# Side-chain replacements in a nanobody against a carboxymuconolactone decarboxylase-like domain-containing protein

Target sequence: MSREKTELPKTFVAFSDRFPELQDAHQQLGKVLADAGPLDEKSRALVKLGVCVGAGRESALKSHIRRSLELGITRKEIEHALVLGMNSIGFPATVAAWQWAQEALSKE

Starting nanobody sequence: QWQLVESGGGLVQAGGSLRLSCTASGFTLSFYDMAWYRQTAGNEREWVAFISTEGTTNYAKSVKGRFTISRDNAKNTVYLQMNSLKPEDTAVYYCATLVRGPWDGYDYYYWGQGTPVTVSS

A model of the two together, with the target as the first chain:
Amino acid sequence: MSREKTELPKTFVAFSDRFPELQDAHQQLGKVLADAGPLDEKSRALVKLGVCVGAGRESALKSHIRRSLELGITRKEIEHALVLGMNSIGFPATVAAWQWAQEALSKE
Amino acid sequence: QWQLVESGGGLVQAGGSLRLSCTASGFTLSFYDMAWYRQTAGNEREWVAFISTEGTTNYAKSVKGRFTISRDNAKNTVYLQMNSLKPEDTAVYYCATLVRGPWDGYDYYYWGQGTPVTVSS
């Protein structure tokens, strides 16, 4: 698994310092969302992978792949979640997401 | 200021047990997923164990069944119970806080200073 430590990014720290109440609210929203229904932690992580594919953001997808691996979600399960939305978001976007995912999975 | 301090390492004979502790200050440990890693000289850090804020655990194949990660949120501490120790478990053990970025995935790891464990044959 990828294990490199970095410092917290300056923009993340600056935003949190500038808007501490928004940062706190963001953390609380995450908890409320996790508790809002019956899906277990692994199922919620897989849903978030699909959301990241749809959003088309490389860093978001890679960060959620790292969390999914730590939770014990298998590479095959991750890849299935990545392609599952192809008939909703299209073939080019899905292949792009899959390629980004191979980079994150190869580091593990 | 964030700090993670590992303790409980030492010298132990093969087959023995140790319990490592990792105490956080400057932040509330119960809000973060936590992990243990270990490192031998000249090598990259190796993942050992993981515990989520919801209690989901996961272990490296080499330690599964022998090591148990747990947390005590009232003490702001995460533990690694290491049983049936082998000489190949000899390493410096680090705890890590898995820091989520804006998308709620893992972007950054915050490391402790490490505690050495030596398992003699």

The site on this carboxymuconolactone decarboxylase-like protein is largely helical. Initially, the binder's CDR2 meets target Glu41, Arg44, Glu70 and Leu71, while CDR3 lies along the helix bearing target Ser63, Arg66 and Arg67 and reaches the target's N-terminal segment. Numbering is sequential along each chain and follows no antibody scheme.

All structures and effects described here come from computational prediction, not measurement. Each candidate is compared with the parent sequence, the best binder design up to that point.

## 1. Asp33 to Thr and Tyr106 to Asp

Introduced into the parent sequence, Asp33 to Thr and Tyr106 to Asp impair predicted binding. In the parent, Asp33 forms a salt bridge with target Arg67, and Tyr106 rests against target Arg66, Arg67 and Glu70. The candidate cannot be placed reliably, so its contacts offer no explanation, and neither replacement can be blamed alone.

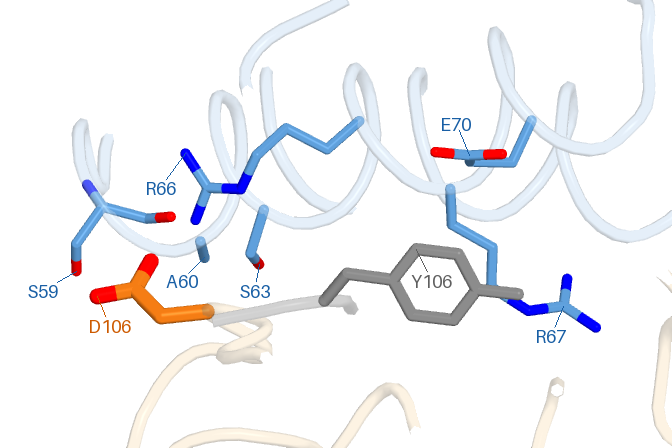
Tyr106 to Asp, overlaid on the parent pose, with the old side chain gray, the new one orange and target residues, including Arg66, Arg67 and Glu70, blue. Throughout, dashed lines are the polar contacts of just the one model drawn; the description keeps to bonds found in a majority of the models.

## 2. Asn58 to Phe and Trp103 to Tyr

The candidate with Asn58 to Phe and Trp103 to Tyr is a weaker predicted binder than the parent sequence. Asn58 hydrogen-bonds to the backbone of target Glu70, and Trp103 contacts target Arg57 and Ala60. Losing either interaction might matter, but the new pose is too uncertain to tell.

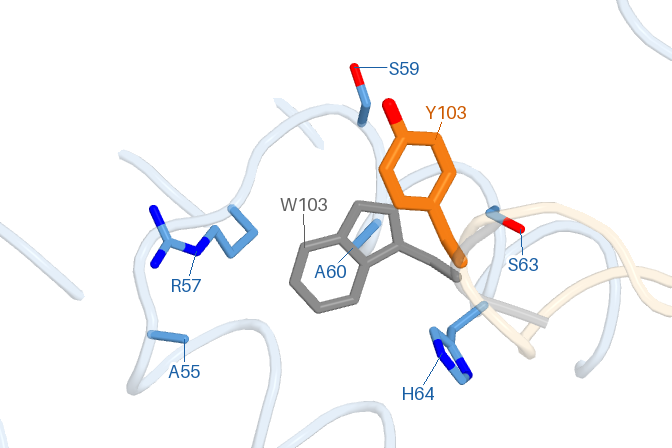
Trp103 to Tyr, with target Arg57, Ala60 and His64.

## 3. Tyr106 to Ser

If the binder takes on Tyr106 to Ser, its engagement is expected to be greatly enhanced. Serine only grazes target Ser59 and Ser63, giving up tyrosine's packing along the helix, yet binder Trp2 now settles against target Leu8, Phe12 and Val13. The bulky ring may have prevented better seating elsewhere. This candidate becomes the parent sequence.

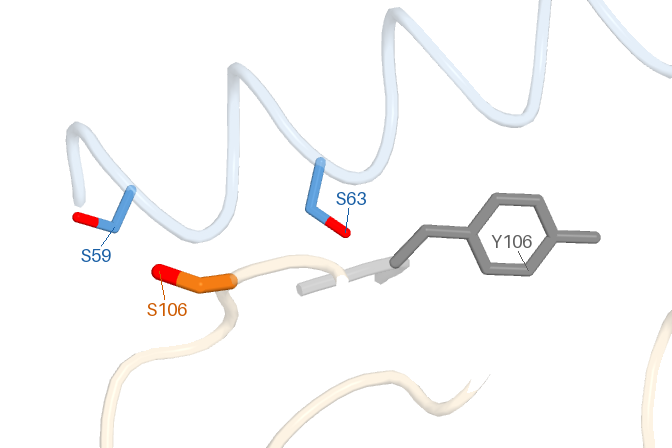
Tyr106 to Ser near target Ser59 and Ser63, with the old binder overlaid on the new pose.

## 4. Asp33 to Gly

Made in the parent sequence, Asp33 to Gly weakens modelled binding. The salt bridge to target Arg67 disappears, and glycine makes no lasting contact in its place. Although nearby contacts also rearrange, the simplest inference is that this arginine benefits from an acidic partner.

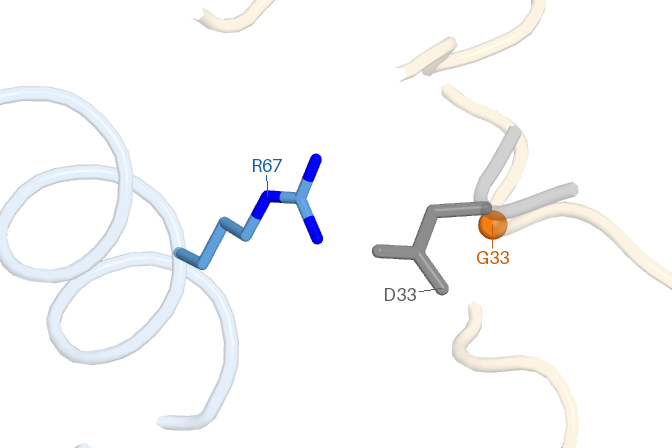
Asp33 to Gly, with target Arg67.

## 5. Arg100 to Lys

With Arg100 to Lys, the candidate is predicted to bind comparably to the parent sequence. Lysine remains near the like charge of target Arg67 but loses arginine's packing there and its salt bridge to target Glu70. Those contacts appear dispensable, although the parent keeps Arg100.

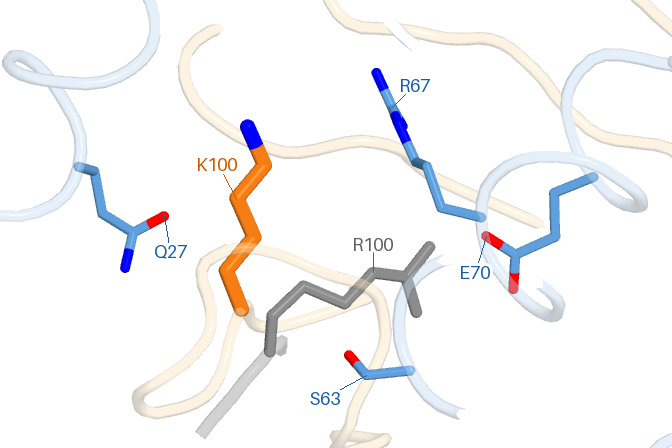
Arg100 to Lys, with target Gln27, Ser63, Arg67 and Glu70.

## 6. Phe50 to Met

If Phe50 is changed to Met, engagement is expected to suffer. Phenylalanine spans target Glu70 and Leu71, whereas methionine reaches only Glu70. A flexible chain probably covers the hydrophobic leucine less well than a broad ring does.

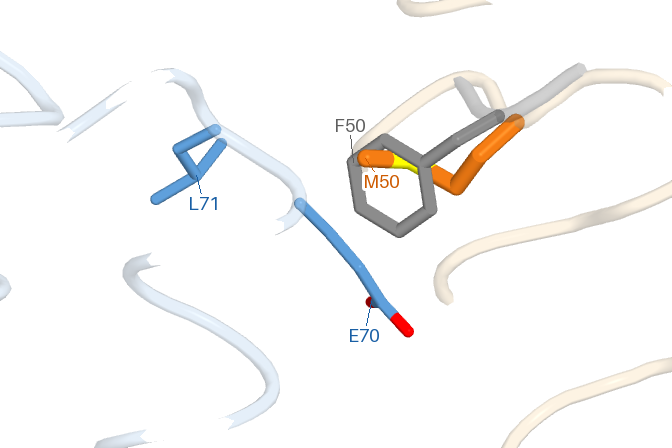
Phe50 to Met, with target Glu70 and Leu71.

## 7. Phe50 to His

Placed in the parent sequence, Phe50 to His severely impairs predicted binding. Histidine likewise keeps contact with target Glu70 and loses Leu71, while binder Arg100 and Gly105 also lose contacts. Its ring is smaller and more polar, suggesting that aromatic character alone is insufficient here.

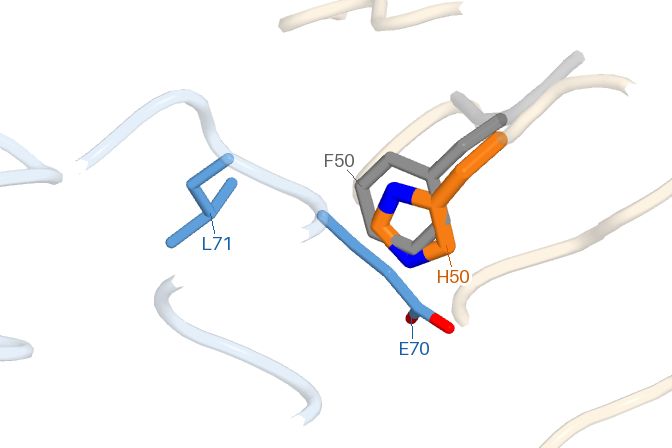
Phe50 to His, with target Glu70 and Leu71.

## 8. Phe31 to Tyr

The candidate bearing Phe31 to Tyr roughly matches the parent sequence in computed binding. In CDR1, phenylalanine lies against target Gln27 and Gln28; tyrosine contacts target Asp24 and Gln27 and hydrogen-bonds to Gln28. The new bond may merely offset the cost of displacing water, and Phe31 stays.

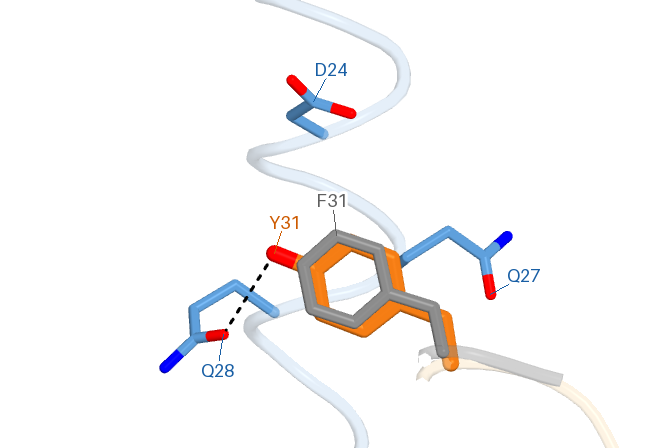
Phe31 to Tyr, with target Asp24, Gln27 and Gln28.

## 9. Asp33 to Gln and Asp107 to Gln

If the binder takes on Asp33 to Gln and Asp107 to Gln, predicted engagement falls sharply. Their respective salt bridges to target Arg67 and Arg66 vanish: Gln33 only brushes Arg67, and Gln107 meets target Ser63 and His64. The binder shifts, and its Trp2 loses its hydrophobic contacts. Removing negative charge beside a basic helix is a plausible cause, though the two effects cannot be separated.

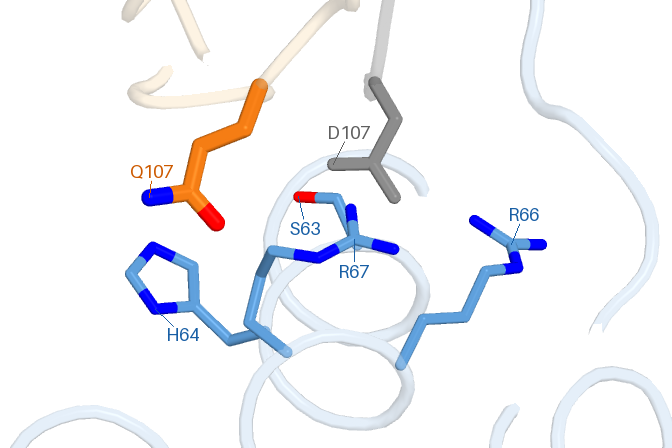
Asp107 to Gln, with target Ser63, His64, Arg66 and Arg67.

## 10. Phe50 to Arg and Tyr108 to Thr

Introduced together, Phe50 to Arg and Tyr108 to Thr greatly reduce modelled binding. Arg50 keeps contact with target Leu71 and pairs with target Glu41, while Thr108 retains little of tyrosine's packing against target Thr6, Leu8 and Pro9. The binder moves and its Asp33 salt bridge breaks. The new ion pair apparently cannot compensate for these combined losses.

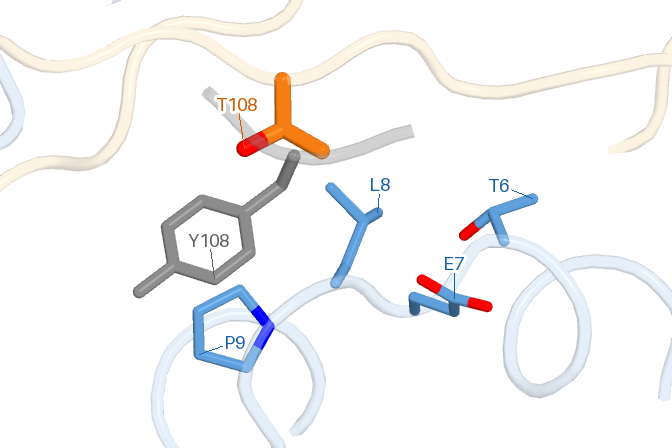
Tyr108 to Thr, with target Thr6, Glu7, Leu8 and Pro9.

## 11. Ser52 to His

The candidate with Ser52 to His is a far weaker predicted binder than the parent sequence. Serine hydrogen-bonds to target Glu41, and a ring may not fit where its small hydroxyl does. No dependable pose emerges to confirm this reading.

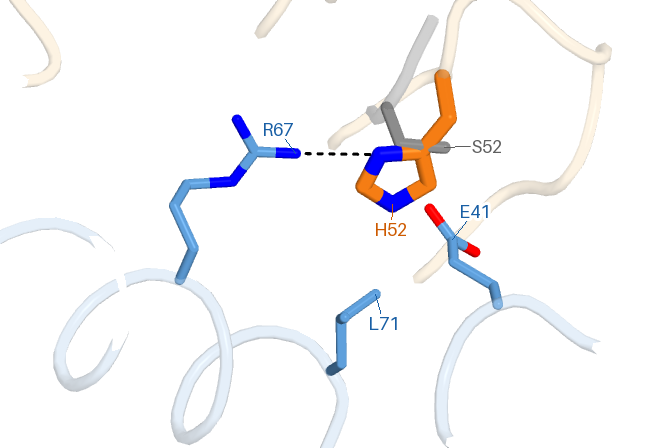
Ser52 to His, with target Glu41, Arg67 and Leu71.

## 12. Ser106 to Val

If Ser106 is changed to Val, engagement is expected to improve. Where serine only skims target Ser59 and Ser63, valine packs against Ser59, and binder Trp103 gains contact with target Pro9. A compact branched side chain may fill spare room without tyrosine's bulk. Val106 passes into the parent sequence.

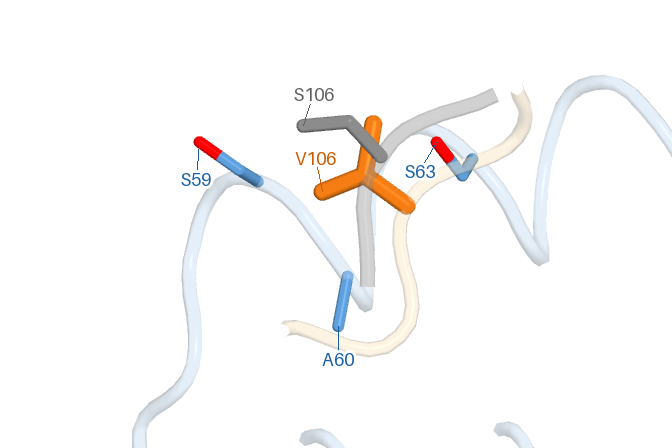
Ser106 to Val, with target Ser59, Ala60 and Ser63.

## 13. Val106 to Gln and Asp107 to Tyr

Made in the parent sequence, Val106 to Gln and Asp107 to Tyr strengthen predicted binding. Gln106 keeps the contact with target Ser59, adds Ala60 and hydrogen-bonds to target Thr6. Tyr107 trades aspartate's salt bridge, by now with target Arg67, for packing across target Ser63, His64 and Arg67.

Broader surface contact may outweigh the lost charge, especially as binder Asp33 still pairs with that arginine. The gain belongs to the replacements jointly, and both are carried forward.

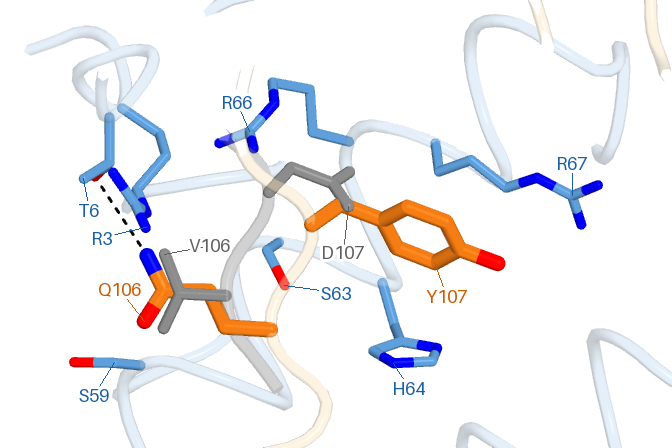
Val106 to Gln and Asp107 to Tyr, with target Thr6, Ser59, Ser63, His64 and Arg67.

## 14. Asp33 to Trp and Val99 to Ala

With Asp33 to Trp and Val99 to Ala, the candidate is computed to bind far more weakly than the parent sequence. Trp33 lies against target Arg67 and Leu71 but cannot form the salt bridge. Ala99 keeps valine's contact with target Leu8 but loses target Phe12. Lost charge pairing and reduced hydrophobic packing could both contribute.

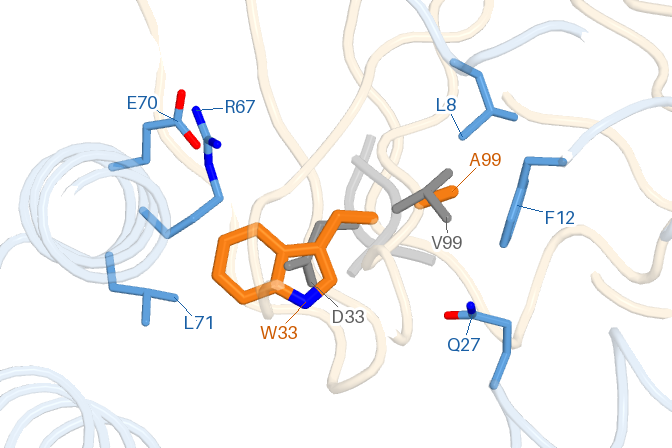
Asp33 to Trp and Val99 to Ala, with target Leu8, Phe12, Arg67 and Leu71.

## 15. Phe31 to Asn

If the binder takes on Phe31 to Asn, its engagement is expected to be preserved. Packing against target Asp24 and Gln27 gives way to a backbone hydrogen bond with Gln27. This polar patch seems not to require a ring, and the parent sequence is unchanged.

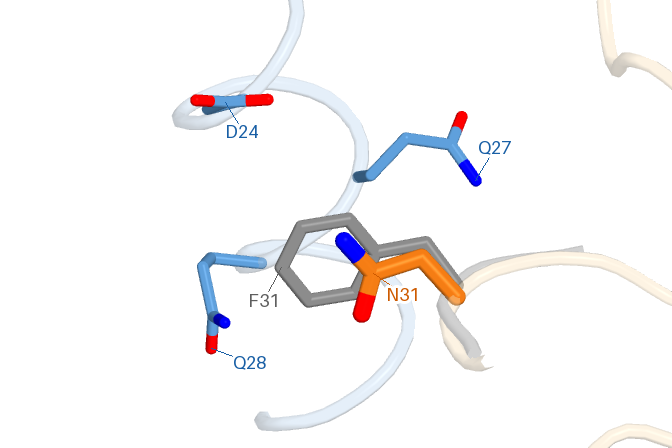
Phe31 to Asn, with target Asp24, Gln27 and Gln28.

## 16. Pro102 to Ser

Placed in the parent sequence, Pro102 to Ser leaves predicted binding essentially unaltered. Proline touches target Phe12 and His26, and serine only His26. Neither the extra contact nor proline's rigidity appears critical, though Pro102 is retained.

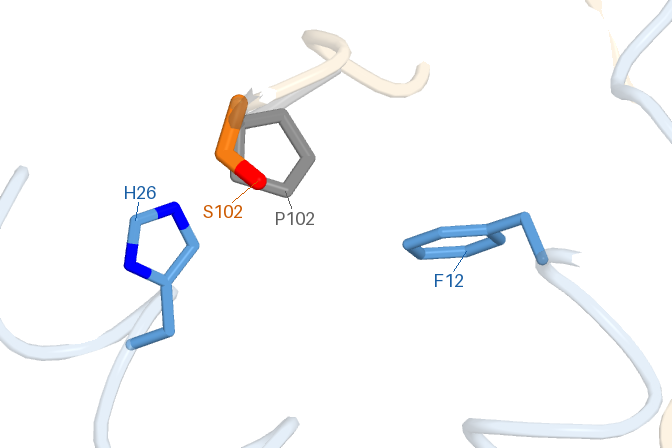
Pro102 to Ser, with target Phe12 and His26.

## 17. Phe31 to Leu

The candidate carrying Phe31 to Leu is comparable to the parent sequence in modelled binding. Leucine loses contact with target Asp24 but still lies against Gln27, adding a backbone hydrogen bond to it. This again suggests a tolerant position, and the replacement is not adopted.

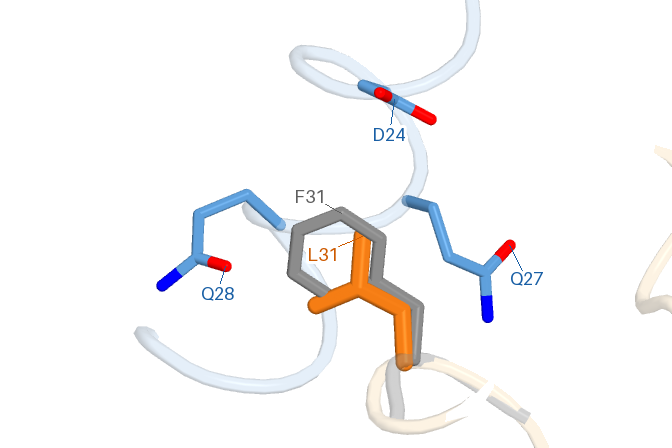
Phe31 to Leu, with target Asp24, Gln27 and Gln28.

## 18. Ser52 to Arg

If Ser52 is changed to Arg, engagement is expected to be severely impaired. Arginine could in principle pair with target Glu41, but it loses serine's hydrogen bond there and finds no stable partner. The binder shifts, separating its Asp33 from target Arg67. As with histidine, excess size is the likely difficulty.

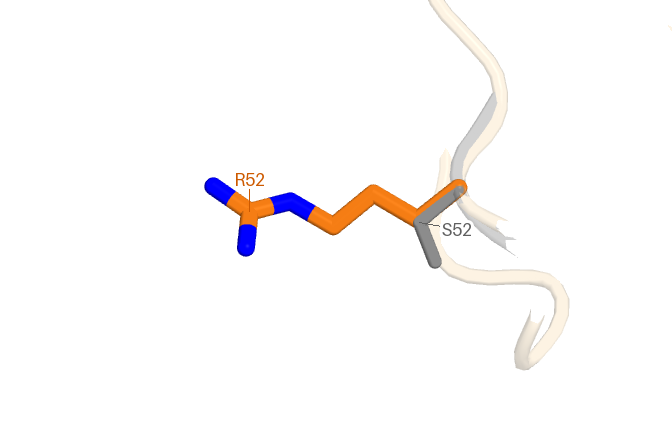
Ser52 to Arg, with the old binder overlaid on the new pose and no target residue near enough to be drawn.

## The resulting design and what the predictions favor

The best design overall is candidate 13, with the sequence: QWQLVESGGGLVQAGGSLRLSCTASGFTLSFYDMAWYRQTAGNEREWVAFISTEGTTNYAKSVKGRFTISRDNAKNTVYLQMNSLKPEDTAVYYCATLVRGPWDGQYYYYWGQGTPVTVSS

It differs from the start by Tyr106 to Gln and Asp107 to Tyr. Its predicted binding is far better, and its interface is modelled with confidence.

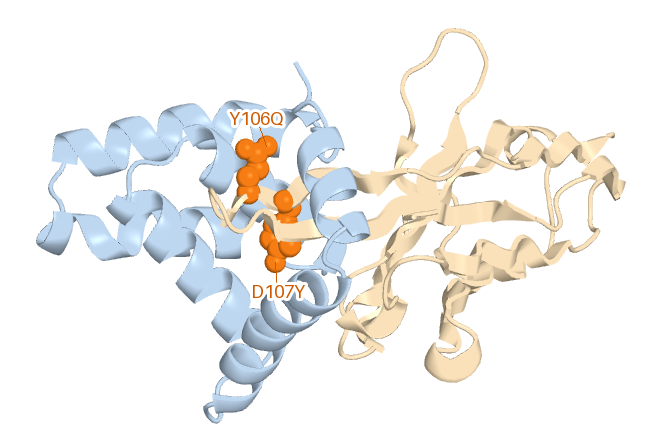
The final complex, with the target pale blue, the binder pale orange and the side chains that differ from the start as orange spheres.

The predictions favor an acidic residue at binder position 33, opposite target Arg67, a nonpolar aromatic ring at 50, over target Glu70 and Leu71, and a small hydrogen-bond donor at 52, beside target Glu41. In CDR3 they favor Gln106 together with Tyr107, which link target Thr6 to the helical surface from Ser59 to Arg67.

Binder Trp2, Val99 and Tyr108 cover the hydrophobic patch around target Leu8, Pro9 and Phe12 and seem worth keeping, although no candidate isolates their contributions. Binder positions 31, 100 and 102 tolerate the alternatives examined. The predictions argue against removing the charge at 33, placing methionine or polar side chains at 50, introducing bulk at 52 and keeping tyrosine at 106.